Biochemist: The target is a bacterial RNA-binding S4 domain-containing protein.

Target sequence: METIKLRETDEFIKLGQALKAAGLVESGVEAKEVIQDGMVTVNGEVDTRRGRKLYPGDTASFDGQEIKIEK

Starting minibinder: PSKEEIYEAAAKIFIEENRALIDALVEELEGVEEYDDDYVFNILLARAEKFYEENPELARGIPEDDFANKIANLAGDVFARDLRERKAALQ

Folding the sequences together gives this model.
């Protein structure tokens, strides 16, 4: 499980940015492709929105790897 | 109307109203071999969120996040097509 700690000034991170920041994808283009293809879940449900806002406590999952968002 | 019909109708209006923004993005990036795709998407998403606030009737009850994400993606497809065509023409 990877953890993304939000900066004090950030209320959330977008799903595509989170995948890239956690190293689950290599680029924004890859993030877009896997999200739009329905390969990513947020809190256990498929989410195809690249700009989905992830708040503290949210989890995203791709390719058997999970990301947790923390303050 | 179906969600797809709602999105298609709204995307046409969004793209028409924001043609200058899309064209400016294409012109900015036509000389760049590699650009951050998140840069373009986030600009279009922010504009799509404002478009929702200005035109809530066009969303026909679709939640803002679903609507704005879909509109930004459709506009991003137009941007990507226009960029490819511009780069090919500059060759």

Structural biologist: Every structure and outcome here is a computed prediction, untested by experiment.

Biochemist: The binder's F41, in helix 2, rests against target R50 and G51. Will the target be bound less tightly after F41L?

Structural biologist: Yes, less tightly, by prediction. No reliable complex emerges, perhaps because leucine cannot cover that surface as a flat ring does. The starting design remains the current lead.

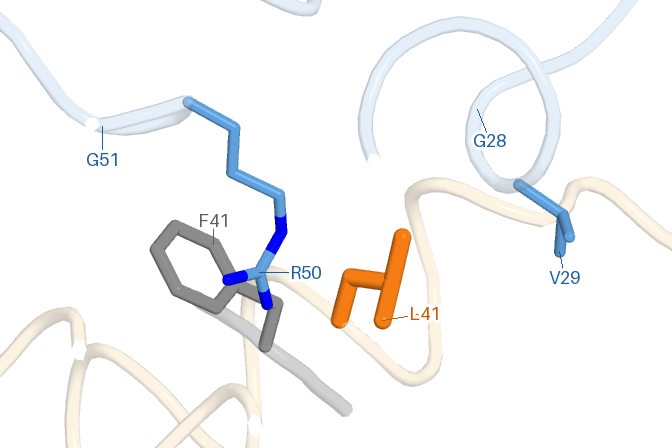
F41L near target R50 and G51, with the old side chain gray, the new one orange and target residues blue. Only one of the repeated predictions is pictured each time, with dashes for its possible hydrogen bonds; the text follows the consensus of the predictions, so the two can differ.

Biochemist: In helix 3, N69 touches target R49 and hydrogen-bonds to the G51 backbone. Estimate whether N69W improves, impairs or maintains binding.

Structural biologist: It likely impairs it. The binder's placement becomes uncertain; tryptophan may be too bulky so near the target's backbone.

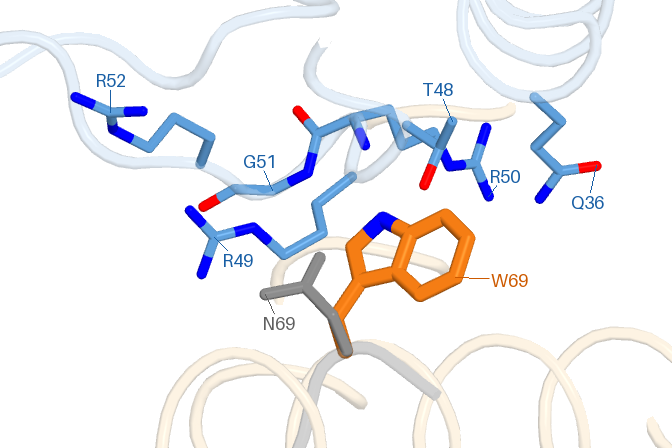
N69W beside target R49, R50 and G51.

Biochemist: D65, also in helix 3, lies against target R49. Tell me whether D65E affects binding.

Structural biologist: It seems to: predicted binding improves, making this the current lead. E65 forms a salt bridge with target R49, touches R52 and hydrogen-bonds to the K53 backbone. The extra methylene probably supplies the reach.

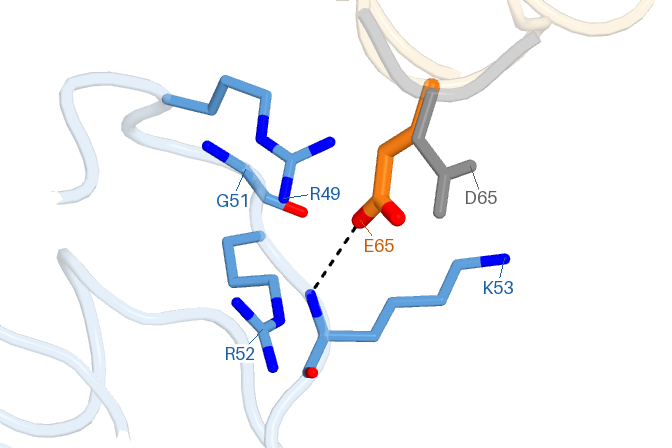
D65E with target R49, R52 and K53.

Biochemist: Loop residue D36 pairs with target K20. In helix 2, D37 meets target V29 and R50, while E49 grazes target K53. Does D36Y+D37Q+E49G raise, lower or preserve binding?

Structural biologist: It lowers predicted binding sharply, leaving no dependable pose. Removing three acids facing basic residues is a plausible cause, though their shares can't be separated.

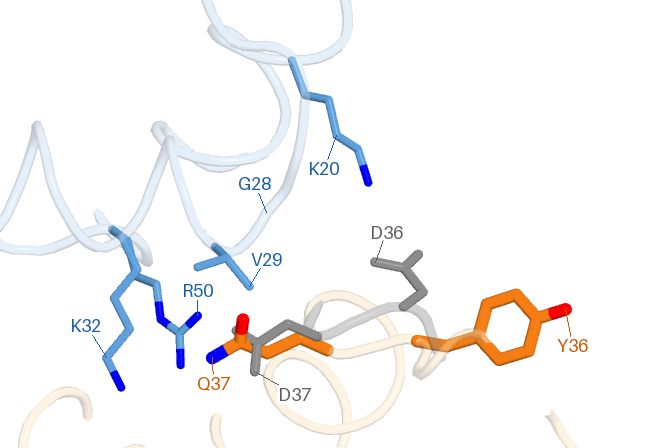
D36Y and D37Q near target K20, V29 and R50.

Biochemist: N73, in helix 3, only brushes target Q36. What affinity change is expected for N73Q?

Structural biologist: A predicted increase, so the swap joins D65E in the current lead. Q73 settles against target Q36, presumably because the longer amide spans the gap.

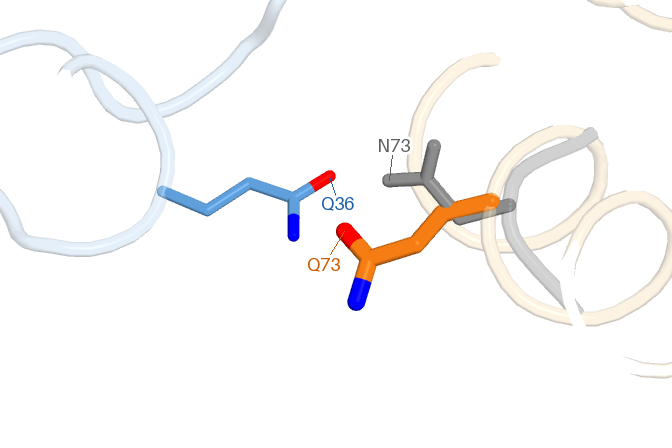
N73Q beside target Q36.

Biochemist: In the current lead, helix 2's N42 skims target K14 and Q17. How does N42W compare in affinity?

Structural biologist: It falls short in the prediction. W42 presses on target K14, Q17 and G51, but binder F41 loses its contact with that glycine. The indole may crowd a useful neighbor.

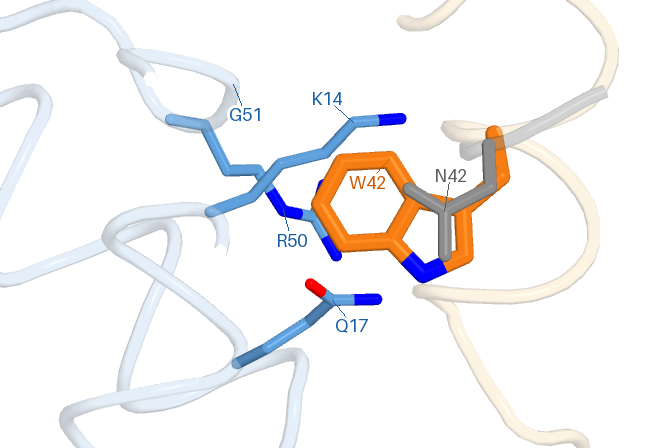
N42W with target K14, Q17 and G51.

Biochemist: Helix 2's D38 forms salt bridges with target K20 and R50, helix 3's D66 pairs with target R49, and Q73 meets target Q36. Will binding be looser after D38S+D66A+Q73H?

Structural biologist: Yes, it is predicted to be far looser, with no convincing arrangement. Lost salt bridges are a likely reason, but this round isolates no single swap.

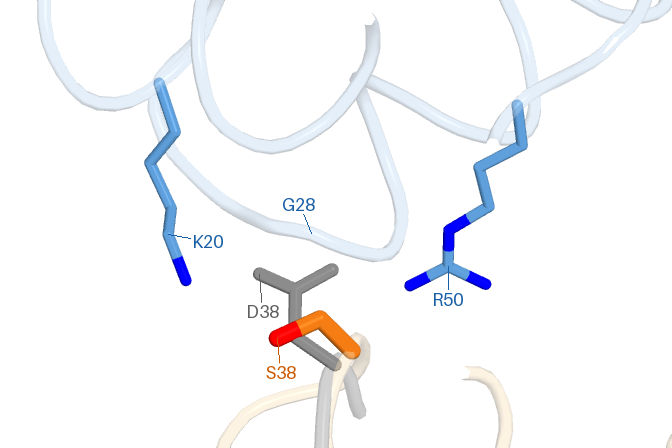
D38S, laid onto the earlier design's pose, near target K20, G28 and R50.

Biochemist: Would D38E, keeping the charge that pairs with target K20 and R50, improve, impair or maintain binding?

Structural biologist: It likely impairs it. E38 loses both bridges and only grazes target G16, Q17, G28 and R50. Aspartate's shorter reach seems to place the charge better.

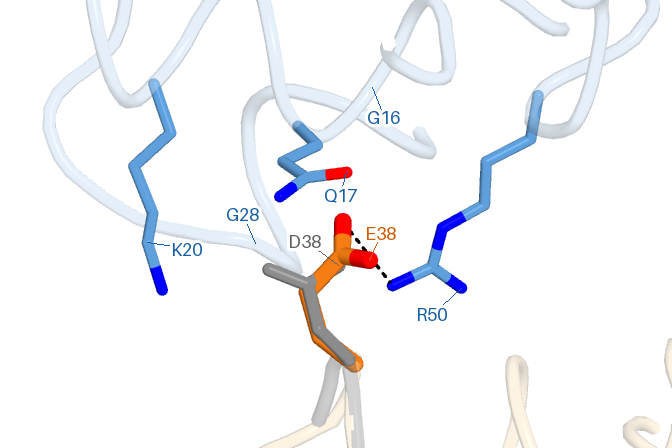
D38E among target G16, Q17, K20, G28 and R50.

Biochemist: L45, in helix 2, leans on target K14. E65 engages target R49, R52 and K53, and Q73 touches target Q36. Does L45E+E65Y+Q73Y affect binding?

Structural biologist: It seems to: modelled binding weakens greatly, and the binder has no clear placement. Losing E65's salt bridge could contribute, but the three effects are entangled.

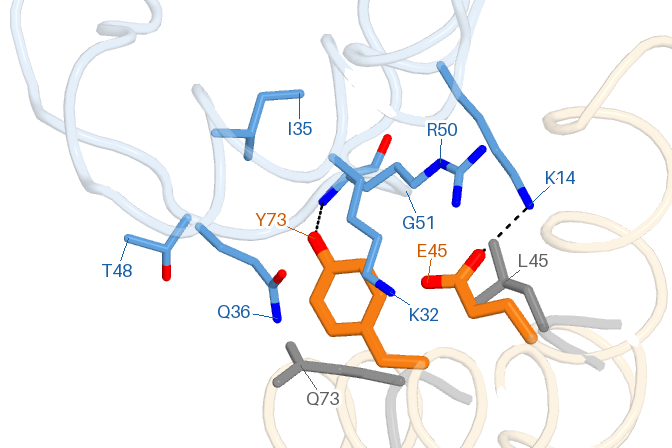
L45E and Q73Y near target K14 and Q36.

Biochemist: Consider F41V, replacing the ring over target R50 and G51. Does it raise, lower or preserve binding?

Structural biologist: It lowers computed binding steeply, with no trustworthy pose. Like leucine, valine is hydrophobic but smaller, suggesting that the broad aromatic face matters.

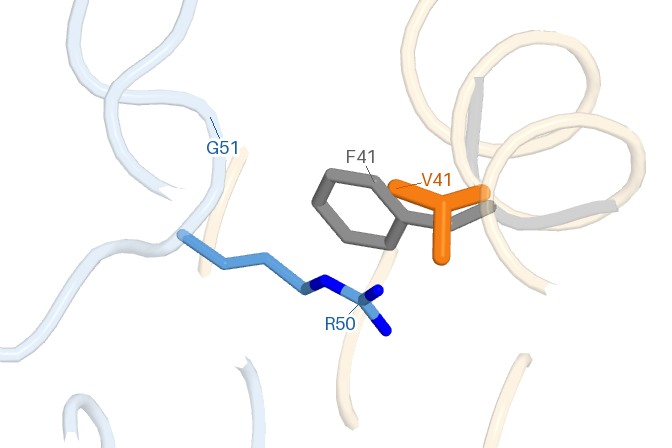
F41V beside target R50 and G51.

Biochemist: N69 sits against target R49 and G51, hydrogen-bonding to the latter's backbone. What affinity change is expected for N69D?

Structural biologist: A large predicted decrease. D69 still touches target R49 and hydrogen-bonds to the R50 and G51 backbone, and binder Q73 gains a hydrogen bond to target Q36. However, binder E65 loses target R52 and K53. With tryptophan also disfavored, a small neutral amide seems to fit best.

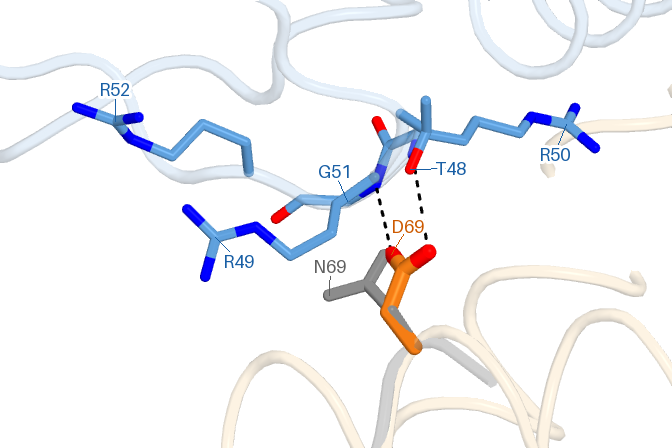
N69D with target R49, R50, G51 and R52.

Biochemist: D37 touches target V29 and forms a salt bridge with R50. How does D37L compare with the current lead in affinity?

Structural biologist: It is predicted to fall far short. L37 still touches target V29, and its backbone hydrogen-bonds to R50, but the bridge disappears, as does binder D36's bridge to target K20. Hydrophobic contact apparently cannot replace charge pairing.

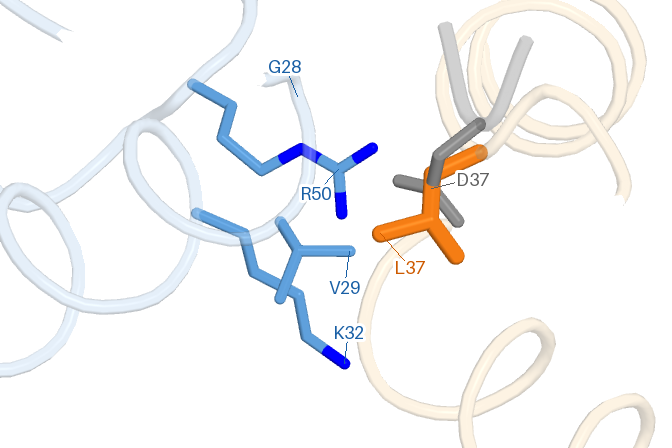
D37L near target V29 and R50.

Biochemist: Will the target be held less tightly after D37H, which replaces that same partner of target V29 and R50?

Structural biologist: Yes, much less tightly by prediction, and without a settled pose. Histidine is polar but, like leucine, offers the arginine no negative charge, which probably explains both results.

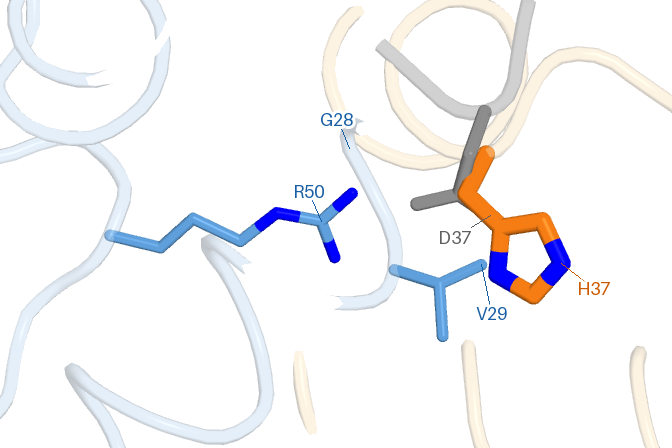
D37H near target G28, V29 and R50.

Biochemist: Estimate whether L45E alone, changing the leucine against target K14, improves, impairs or maintains binding.

Structural biologist: It likely impairs it severely, although E45 forms a salt bridge with target K14 and binder Q73 gains a hydrogen bond to target Q36. Those contacts don't explain the loss. Perhaps covering the lysine's hydrocarbon stem matters more than pairing with its charge.

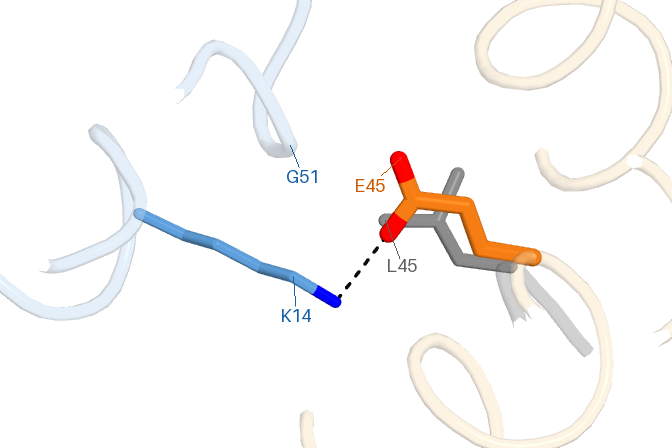
L45E beside target K14 and G51.

Biochemist: L45 contacts target K14, while the binder's P56, in a loop, and A68, in helix 3, have no lasting target contact. Tell me whether L45F+P56K+A68V affects binding.

Structural biologist: It seems to: predicted binding improves, and all three enter the current lead. F45 covers target K14 and G51, while K56 and V68 still lack consistent contacts. The wider ring is a plausible explanation, but no round tests it alone.

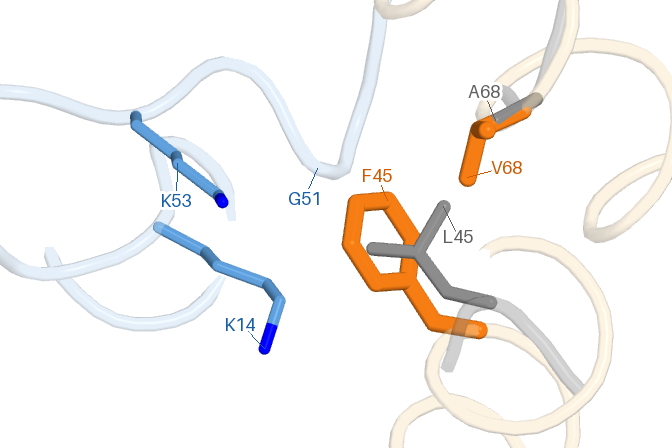
L45F and A68V with target K14, G51 and K53.

Biochemist: Consider D38F, replacing the acid paired with target K20 and R50. Does it raise, lower or preserve binding?

Structural biologist: It lowers modelled binding. F38 touches target G16, Q17, K20, G28 and R50, and binder D77 gains a salt bridge with target K32, but binder D37 leaves target V29. As with glutamate, losing D38's two bridges probably outweighs any gains.

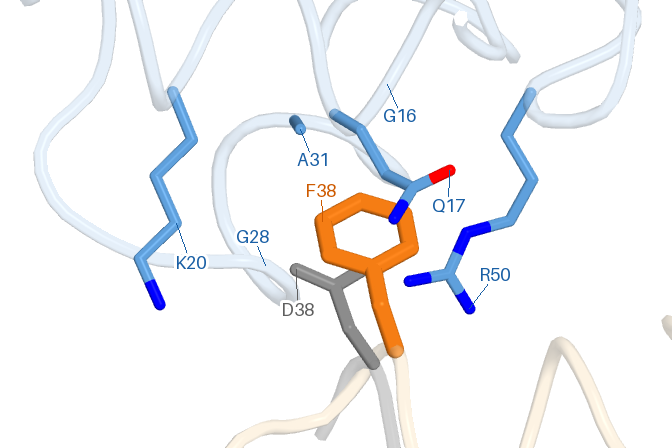
D38F among target G16, Q17, K20, G28 and R50.

Biochemist: The binder's E49 now forms a salt bridge with target K53. What affinity change is expected for E49D?

Structural biologist: A predicted decrease. D49 keeps no stable target contact, presumably being too short, and binder N42 loses a hydrogen bond to target K14.

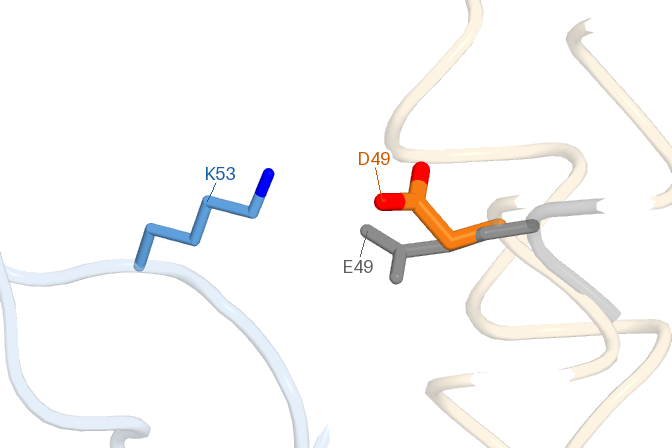
E49D near target K53.

Biochemist: Which design comes out best overall?

Structural biologist: The one carrying L45F+P56K+D65E+A68V+N73Q. It is predicted to bind far better than the start, with a confidently modelled interface.

Final sequence: PSKEEIYEAAAKIFIEENRALIDALVEELEGVEEYDDDYVFNILFARAEKFYEENKELARGIPEEDFVNKIAQLAGDVFARDLRERKAALQ

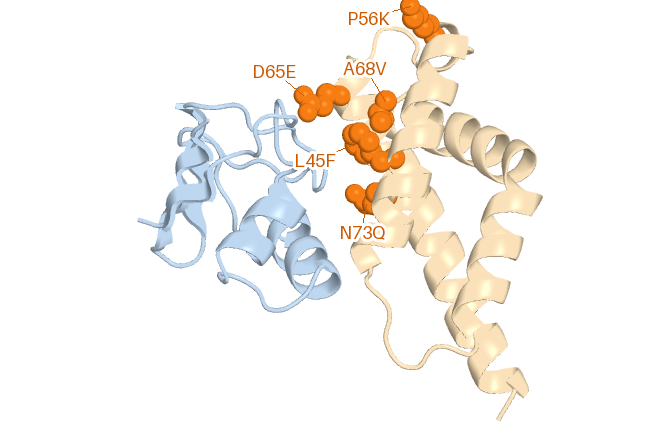
The final complex, with the target pale blue, the binder pale orange and side chains that differ from the start as orange spheres.

Biochemist: What does this target want from a binder?

Structural biologist: The predictions favor acids facing its basic residues: binder D36, D37 and D38 for target K20 and R50, binder E65 and D66 for target R49, and binder E49 for target K53. Length matters, with aspartate preferred at 38 and glutamate at 49 and 65.

They also favor phenylalanine at 41, over target R50 and G51, and a hydrophobic side chain at 45, against target K14. Neutral amides complete the interface: binder N42 by target K14, binder N69 at the target's G51 backbone, and the longer Q73 reaching target Q36.

They argue against removing the charge at 37 or 38, shrinking 41, putting tryptophan at 42 or 69, or placing an acid at 45 or 69, even where the swap makes new contacts.